Biochemist: The target is cytochrome c prime from Pseudomonadota.

Target sequence: MRAFSTLAFAAVVATVALPASAQFAKAEDAIKYRQSALSVLGTHFSRLGAMANGKMPFDAKSAQESAEVVAFMSKLPWAGFGAGTEGGKAKPEVWKEQAKFHDLSGKMEAEVVKLNAAAKTGNLDNLKTAFGPAANSCKSCHDSFRNK

Starting minibinder: GDDDDLEEEFDRAFDRAFDRFMRALRGEGPDDPFDDAFDPEGLQKLFQYLFLGPLEEPSDEERRAFLRLFA

Co-folded model of the target and the binder:
Amino acid sequence: MRAFSTLAFAAVVATVALPASAQFAKAEDAIKYRQSALSVLGTHFSRLGAMANGKMPFDAKSAQESAEVVAFMSKLPWAGFGAGTEGGKAKPEVWKEQAKFHDLSGKMEAEVVKLNAAAKTGNLDNLKTAFGPAANSCKSCHDSFRNK
Amino acid sequence: GDDDDLEEEFDRAFDRAFDRFMRALRGEGPDDPFDDAFDPEGLQKLFQYLFLGPLEEPSDEERRAFLRLFA
């Protein structure tokens, strides 16, 4: 009974995970979506960085809230880079190297999940320890798609 | 050309700023972690370009603003 329900749910999840062309009416909508998602992600990630590096007082509740936003939002921008969404200021390499893009974004997602777990402890040292690897995973994606 | 020079200068400044942040995080940086480049506004620009830069290229005006902050 659970196996059939799991398979039916997995089938529904699979259809929801269809390419971004099924999710957006126009390429412009996908562009706005990814730009907005990445901006929110960057804003909350920078707040965590400010606390981790002593530029802002550590507040455990604020850190937990921002880490939760980062972990959730880290899954969203990639739908806006599907086939037919070339444009905006995005580099063509993202569409030429889709497997690499998804591999690096997936690694970043994994690190921000660990960052969220660290933030939930309410401990600044745990936050600092997890922030470095998360920032490095973001830098890796950044460097891989920088021209040159 | 001038555009190539600005992009190259921006890339170097971005890499230096990120590396400086990471060293400070590990306690390996300068004794004063509160310089203007790493106040909340500077950190927001650094991490906005971390996520947006290669995926949504900054304008020349945005590159110059970053350089005034971090170069």

Structural biologist: All structures and binding effects here are inferred by computation, not measured.

Biochemist: What happens in the first trial, with Pro54Met and Leu55Ala in the binder's second helix?

Structural biologist: The pair is predicted to be advantageous and becomes the current lead. Proline touched target His142 and Phe145; methionine also reaches Leu38, Trp78 and Cys141, plausibly filling a hydrophobic pocket. Alanine gives up target Leu38 and Phe101, keeps Phe81 and meets Arg34 and Gln35. Neither mutation can be credited alone.

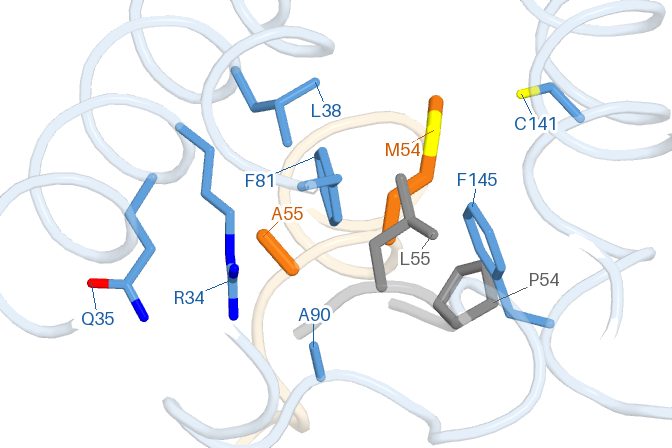
Pro54Met and Leu55Ala near target Leu38, Phe81 and Phe145, with old side chains gray, new ones orange and target residues blue. These views use one predicted model apiece and draw its polar contacts as dashes; the description keeps to bonds found in a majority of the models.

Biochemist: What about Phe21His with Gln44Tyr?

Structural biologist: They are predicted to be damaging. In the first helix, histidine hydrogen-bonds to target Asn53 but loses Gly49, and probably suits neighboring Phe131 less well. Tyrosine merely rests against target Thr43, where glutamine made a hydrogen bond.

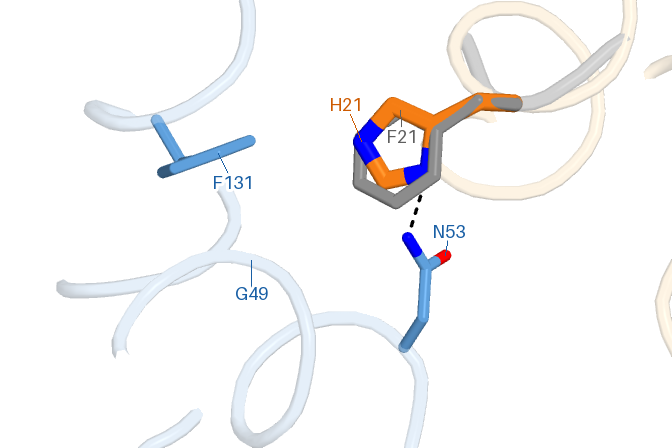
Phe21His beside target Gly49, Asn53 and Phe131.

Biochemist: And Glu7Asp with Leu50Gln?

Structural biologist: This trial is predicted to be damaging. The shorter aspartate loses salt bridges to target Lys91 and Arg146. Glutamine keeps target Cys138 and Lys139 but loses His142, and may be too polar there.

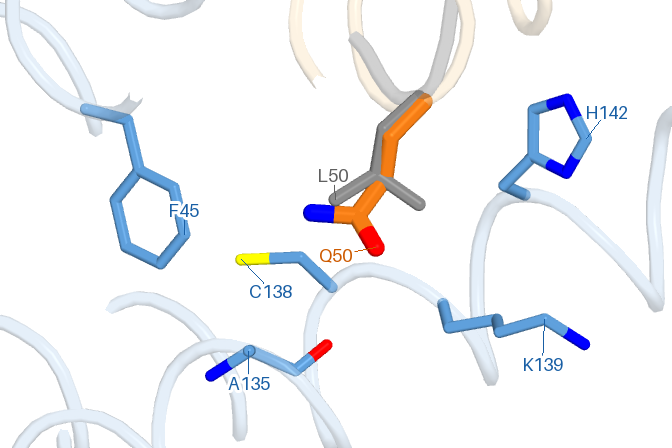
Leu50Gln beside target Cys138, Lys139 and His142.

Biochemist: How do Phe51Leu and Leu69Arg fare?

Structural biologist: Predicted to be advantageous, they join the current lead. Leucine retains target Leu41, Gly42, Phe45, Met108 and Cys138, giving up Leu38, which binder Leu52 now touches. The smaller side chain may let the helix settle better. Position 69, in the third helix, has no steady target contact either way, though its contribution cannot be excluded.

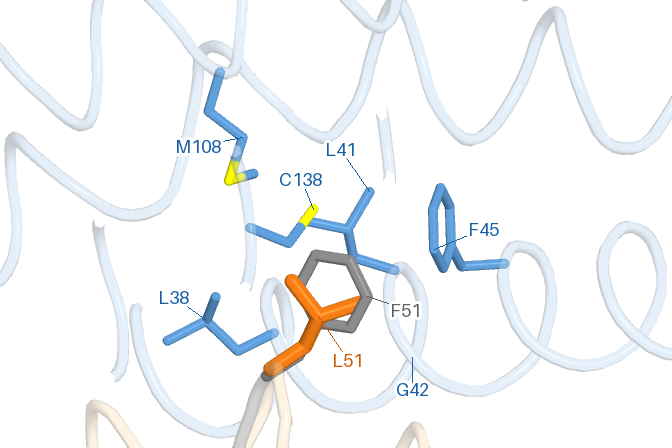
Phe51Leu among target Leu38, Leu41, Phe45 and Met108.

Biochemist: Suppose Leu43Ala comes with Leu51Val?

Structural biologist: That is predicted to be damaging, probably through lost packing. Leu43 lay against target Ala50 and Lys55, whereas alanine only grazes Ala50. Valine falls short of target Met108 and Cys138.

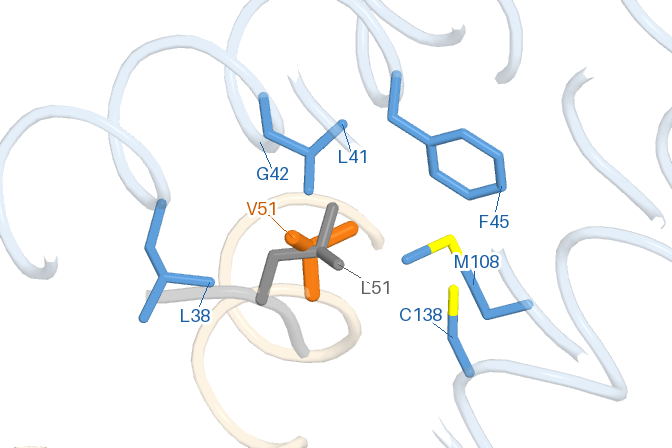
Leu51Val near target Phe45, Met108 and Cys138.

Biochemist: What do Met22Phe and Leu25Ile do?

Structural biologist: They are predicted to be severely damaging. Phenylalanine trades target Ala135 for Asn136. Isoleucine loses target Lys128, Phe131 and the backbone hydrogen bond to Asn53, suggesting that side-chain shape matters as well as hydrophobicity.

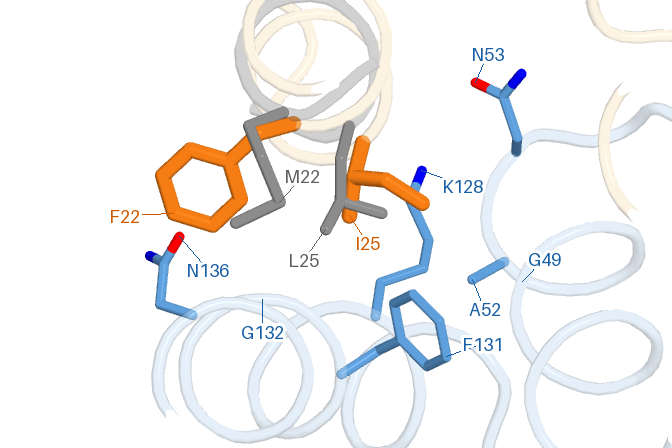
Met22Phe and Leu25Ile near target Asn53, Phe131 and Gly132.

Biochemist: And Phe21Asn with Phe47Leu?

Structural biologist: The prediction is severely damaging, with no reliable placement of the binder, so new contacts are unknown. Both phenylalanines touched target Phe131, and removing them may dismantle an aromatic cluster.

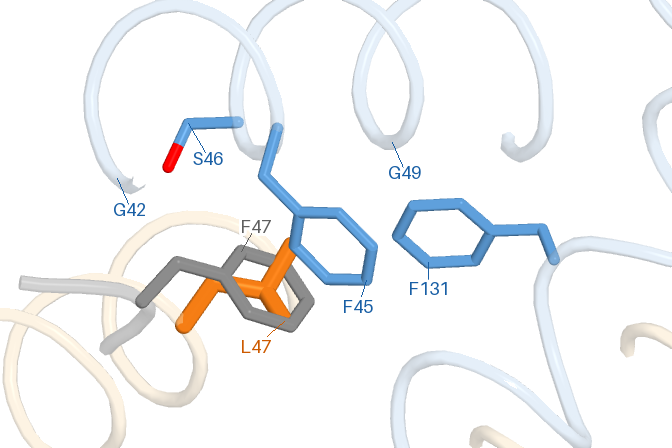
Phe47Leu near target Phe45, Ser46 and Phe131.

Biochemist: What about Asp2Glu and Ala24Leu?

Structural biologist: These are predicted to be tolerated, with essentially no change, so the current lead stays. Position 2 makes no lasting target contact, and either side chain at 24 only brushes target Asn53.

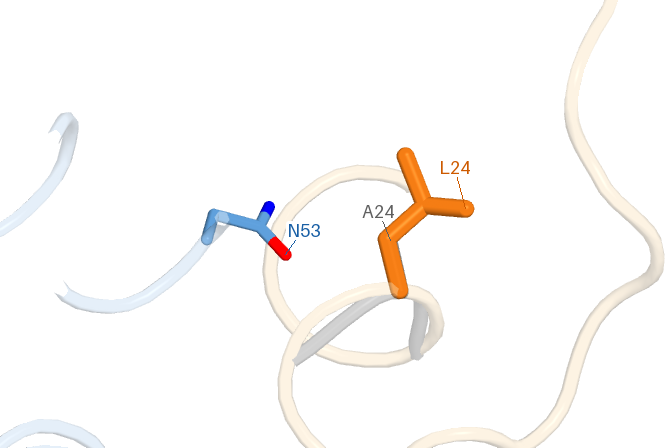
Ala24Leu beside target Asn53.

Biochemist: How does the trial of Leu52Arg and Ala55Phe go?

Structural biologist: It is predicted to be damaging. Arginine loses target Gln35. Phenylalanine leaves target Arg34 and Gln35 for a hydrophobic group including Trp78, Val94 and Phe101, but binder Leu50 loses target His142. The extra bulk may displace neighboring packing.

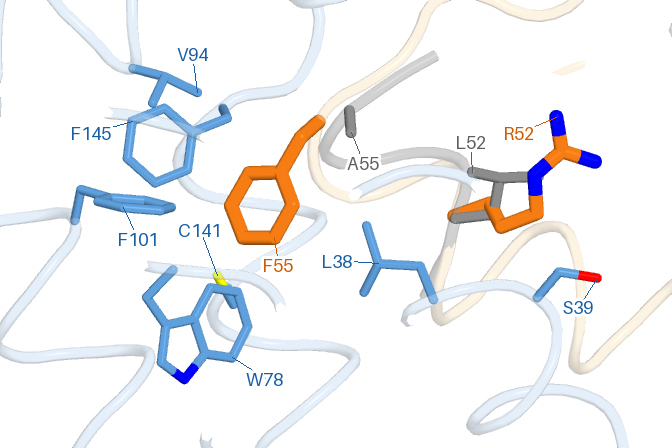
Leu52Arg and Ala55Phe near target Leu38, Trp78 and Phe101, with the old binder laid onto the new pose.

Biochemist: And the loop mutations Asp35Glu and Glu57Gln?

Structural biologist: They are predicted to be severely damaging, and the docking becomes uncertain. Asp35 only skimmed target Lys55, while Glu57 lay against target Lys91 and bonded backbone to backbone with Lys89. Losing negative charge near those lysines might matter, but the contacts leave so large an effect unexplained.

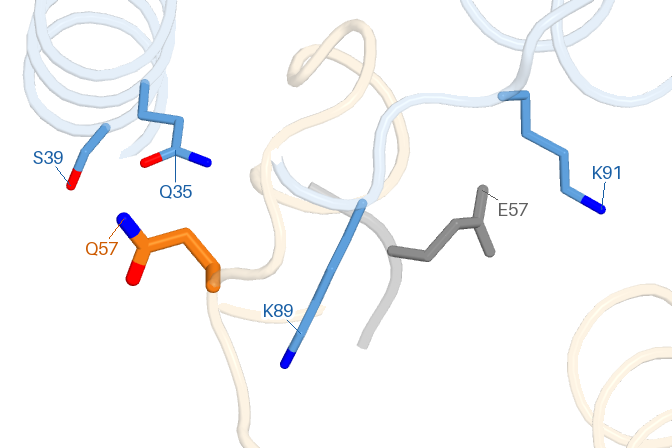
Glu57Gln near target Lys89 and Lys91, with the variant laid onto the earlier design's pose.

Biochemist: What follows from Leu50Tyr and Leu51Ile?

Structural biologist: A severely damaging effect is predicted. Tyrosine loses target Cys138, while isoleucine gains Leu38 but loses Phe45 and Met108. Binder Phe14 also leaves target Lys139 and His142, perhaps crowded out by the tyrosine.

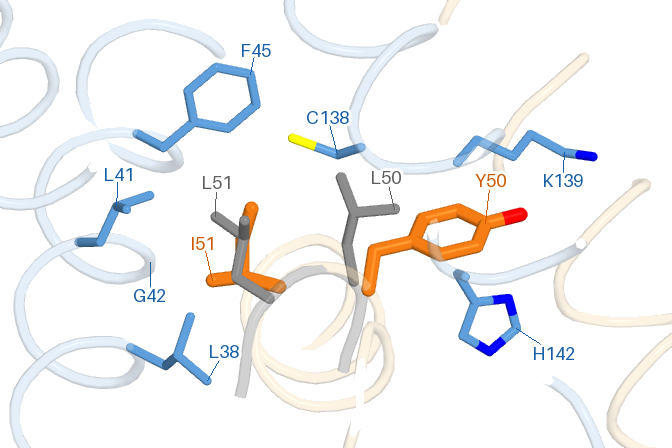
Leu50Tyr and Leu51Ile near target Phe45, Cys138 and His142.

Biochemist: And Leu25Phe with Leu52Met?

Structural biologist: Together they are predicted to be damaging. Methionine keeps leucine's partners. Phenylalanine adds target Gly132 but loses the backbone hydrogen bond to Asn53, as isoleucine did, so leucine may simply fit better.

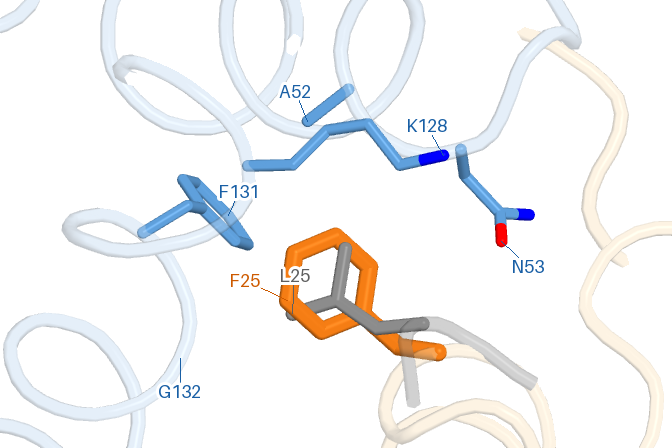
Leu25Phe beside target Asn53, Phe131 and Gly132.

Biochemist: What about Phe38Gln and Leu51Asn?

Structural biologist: This combination is predicted to be severely damaging. The binder's loop residue 38 loses only a faint contact with target Lys55. Asparagine loses target Phe45, Met108 and Cys138, and a polar amide probably suits that hydrophobic pocket poorly.

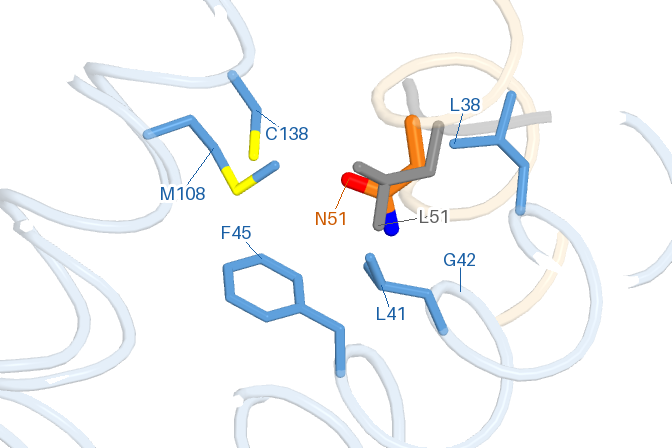
Leu51Asn near target Phe45, Met108 and Cys138.

Biochemist: How about Gln44Arg with Glu56Val?

Structural biologist: They are predicted to be severely damaging, and the binder shifts position. Arginine loses the hydrogen bonds to target Thr43 and Ser46. Valine keeps target Gln35 but loses Lys89, whose positive charge probably favors glutamate.

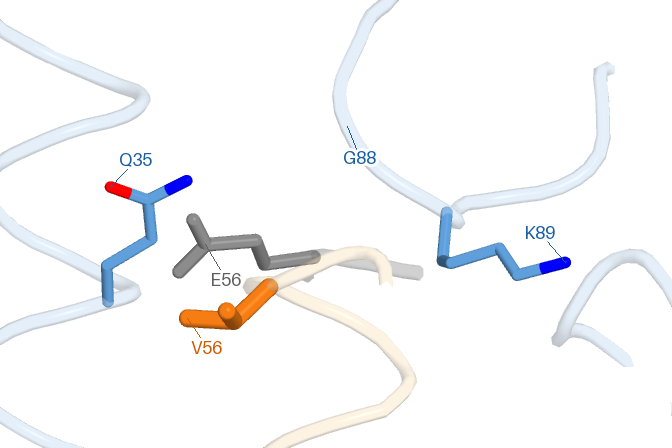
Glu56Val beside target Gln35 and Lys89.

Biochemist: And Ala55Tyr with Glu56Ser?

Structural biologist: Here the prediction is damaging. Tyrosine reaches target Leu38, Val94 and Phe101 but loses Arg34, Gln35 and the backbone bond to Ala90. Serine loses target Lys89. Both may loosen the hold on that target loop.

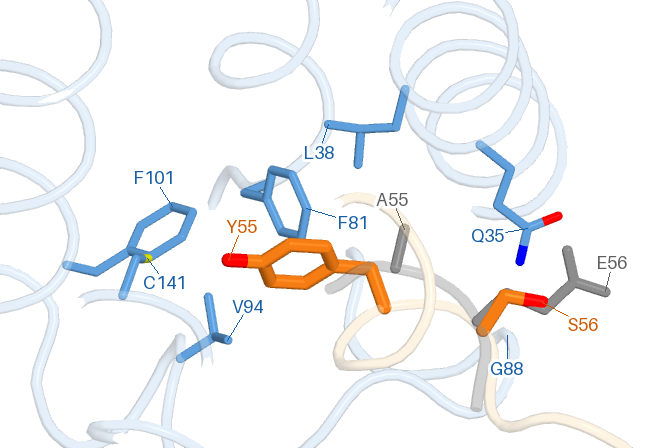
Ala55Tyr and Glu56Ser near target Gln35, Phe81 and Phe101.

Biochemist: What do Gln44Ala and Leu52Gln give?

Structural biologist: The pair is predicted to be damaging. Alanine cannot make glutamine's hydrogen bond to target Thr43. Leu52 packed against target Gln35, Leu38 and Ser39, which its polar replacement hardly reaches.

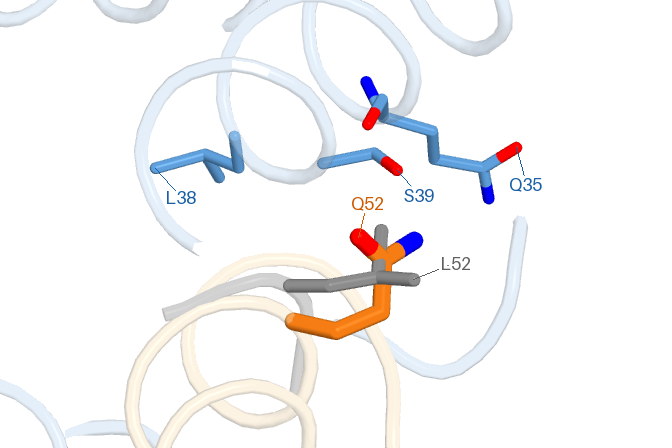
Leu52Gln beside target Gln35, Leu38 and Ser39.

Biochemist: And Phe47Leu with Tyr49Met?

Structural biologist: That trial is predicted to be damaging. Leucine retains target Phe45, Ser46 and Phe131, though with less surface to offer. Methionine loses tyrosine's packing and backbone hydrogen bond with target His142. Either mutation could be responsible.

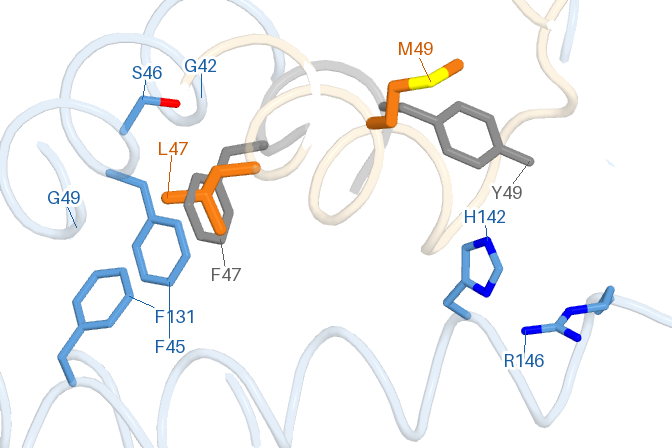
Phe47Leu and Tyr49Met near target Phe45, Phe131 and His142.

Biochemist: What happens with Leu43Tyr and Ala55Asp?

Structural biologist: They are predicted to be severely damaging, despite new polar contacts. Tyrosine hydrogen-bonds to target Asn53 but loses the backbone bond to Ser46. Aspartate gains a salt bridge to target Arg34 and several hydrogen bonds, yet leaves Phe81. Those gains may not repay the cost of stripping water from a charge.

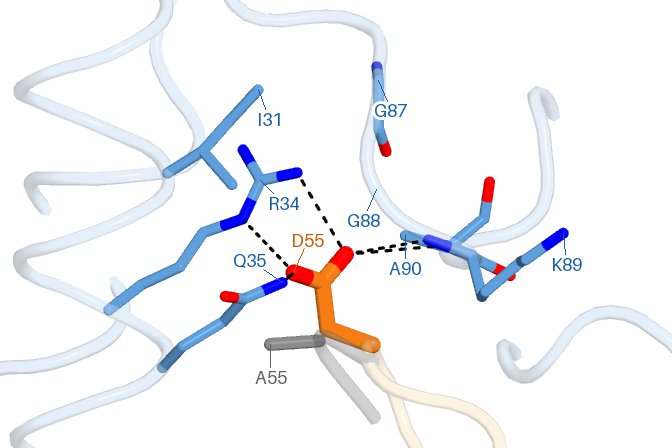
Ala55Asp beside target Arg34, Gln35 and Lys89.

Biochemist: And Phe18Ile with Phe34Tyr?

Structural biologist: These are predicted to be severely damaging. Isoleucine keeps target Lys139 but loses Ala135, and binder Phe14 and Met22 lose contacts too, suggesting the ring supports this helix face. Position 34 has no stable target contact either way, although it could affect folding.

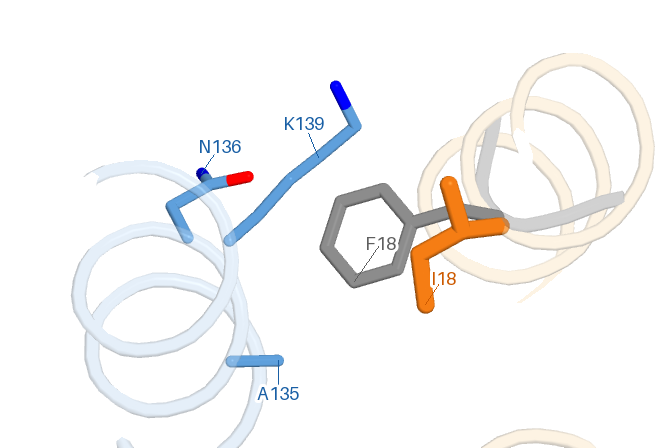
Phe18Ile beside target Ala135 and Lys139.

Biochemist: Which design comes out best overall?

Structural biologist: The one carrying Pro54Met, Leu55Ala, Phe51Leu and Leu69Arg. It is predicted to be far better than the start, with a confidently modelled interface.

Final sequence: GDDDDLEEEFDRAFDRAFDRFMRALRGEGPDDPFDDAFDPEGLQKLFQYLLLGMAEEPSDEERRAFLRRFA

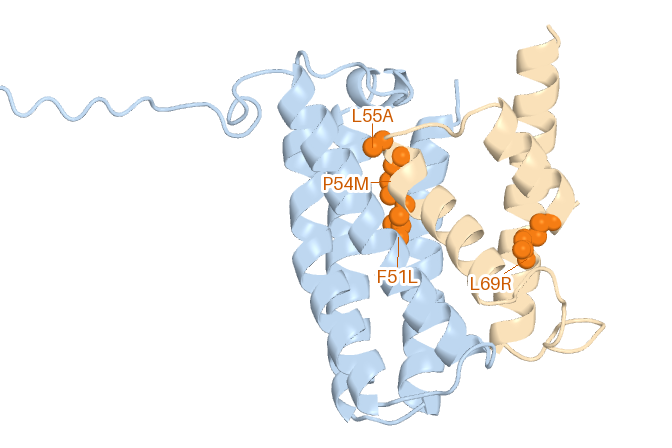
The final complex, with the target pale blue, the binder pale orange and side chains that differ from the start as orange spheres.

Biochemist: What does this target want from a binder?

Structural biologist: The predictions favor two hydrophobic helix faces with polar edges, although paired mutations make individual preferences tentative. On the binder's first helix, they favor phenylalanines at 18 and 21, with Met22 and Leu25, covering the target from Asn53 across to Phe131 and Ala135. On the second, they favor aromatics at 47 and 49, leucines at 43, 50 and 52, Leu51 reaching target Met108, and flexible Met54 reaching target Trp78 beside a small Ala55.

Around that core, they favor Gln44 hydrogen-bonding to target Thr43, and acidic binder residues at 7, 11, 15, 56 and 57 facing the target's lysines and Arg146. They disfavor polar replacements in the hydrophobic core, beta-branched residues at 18, 25 or 51, and aromatic bulk or charge at 55, even when these bring new contacts.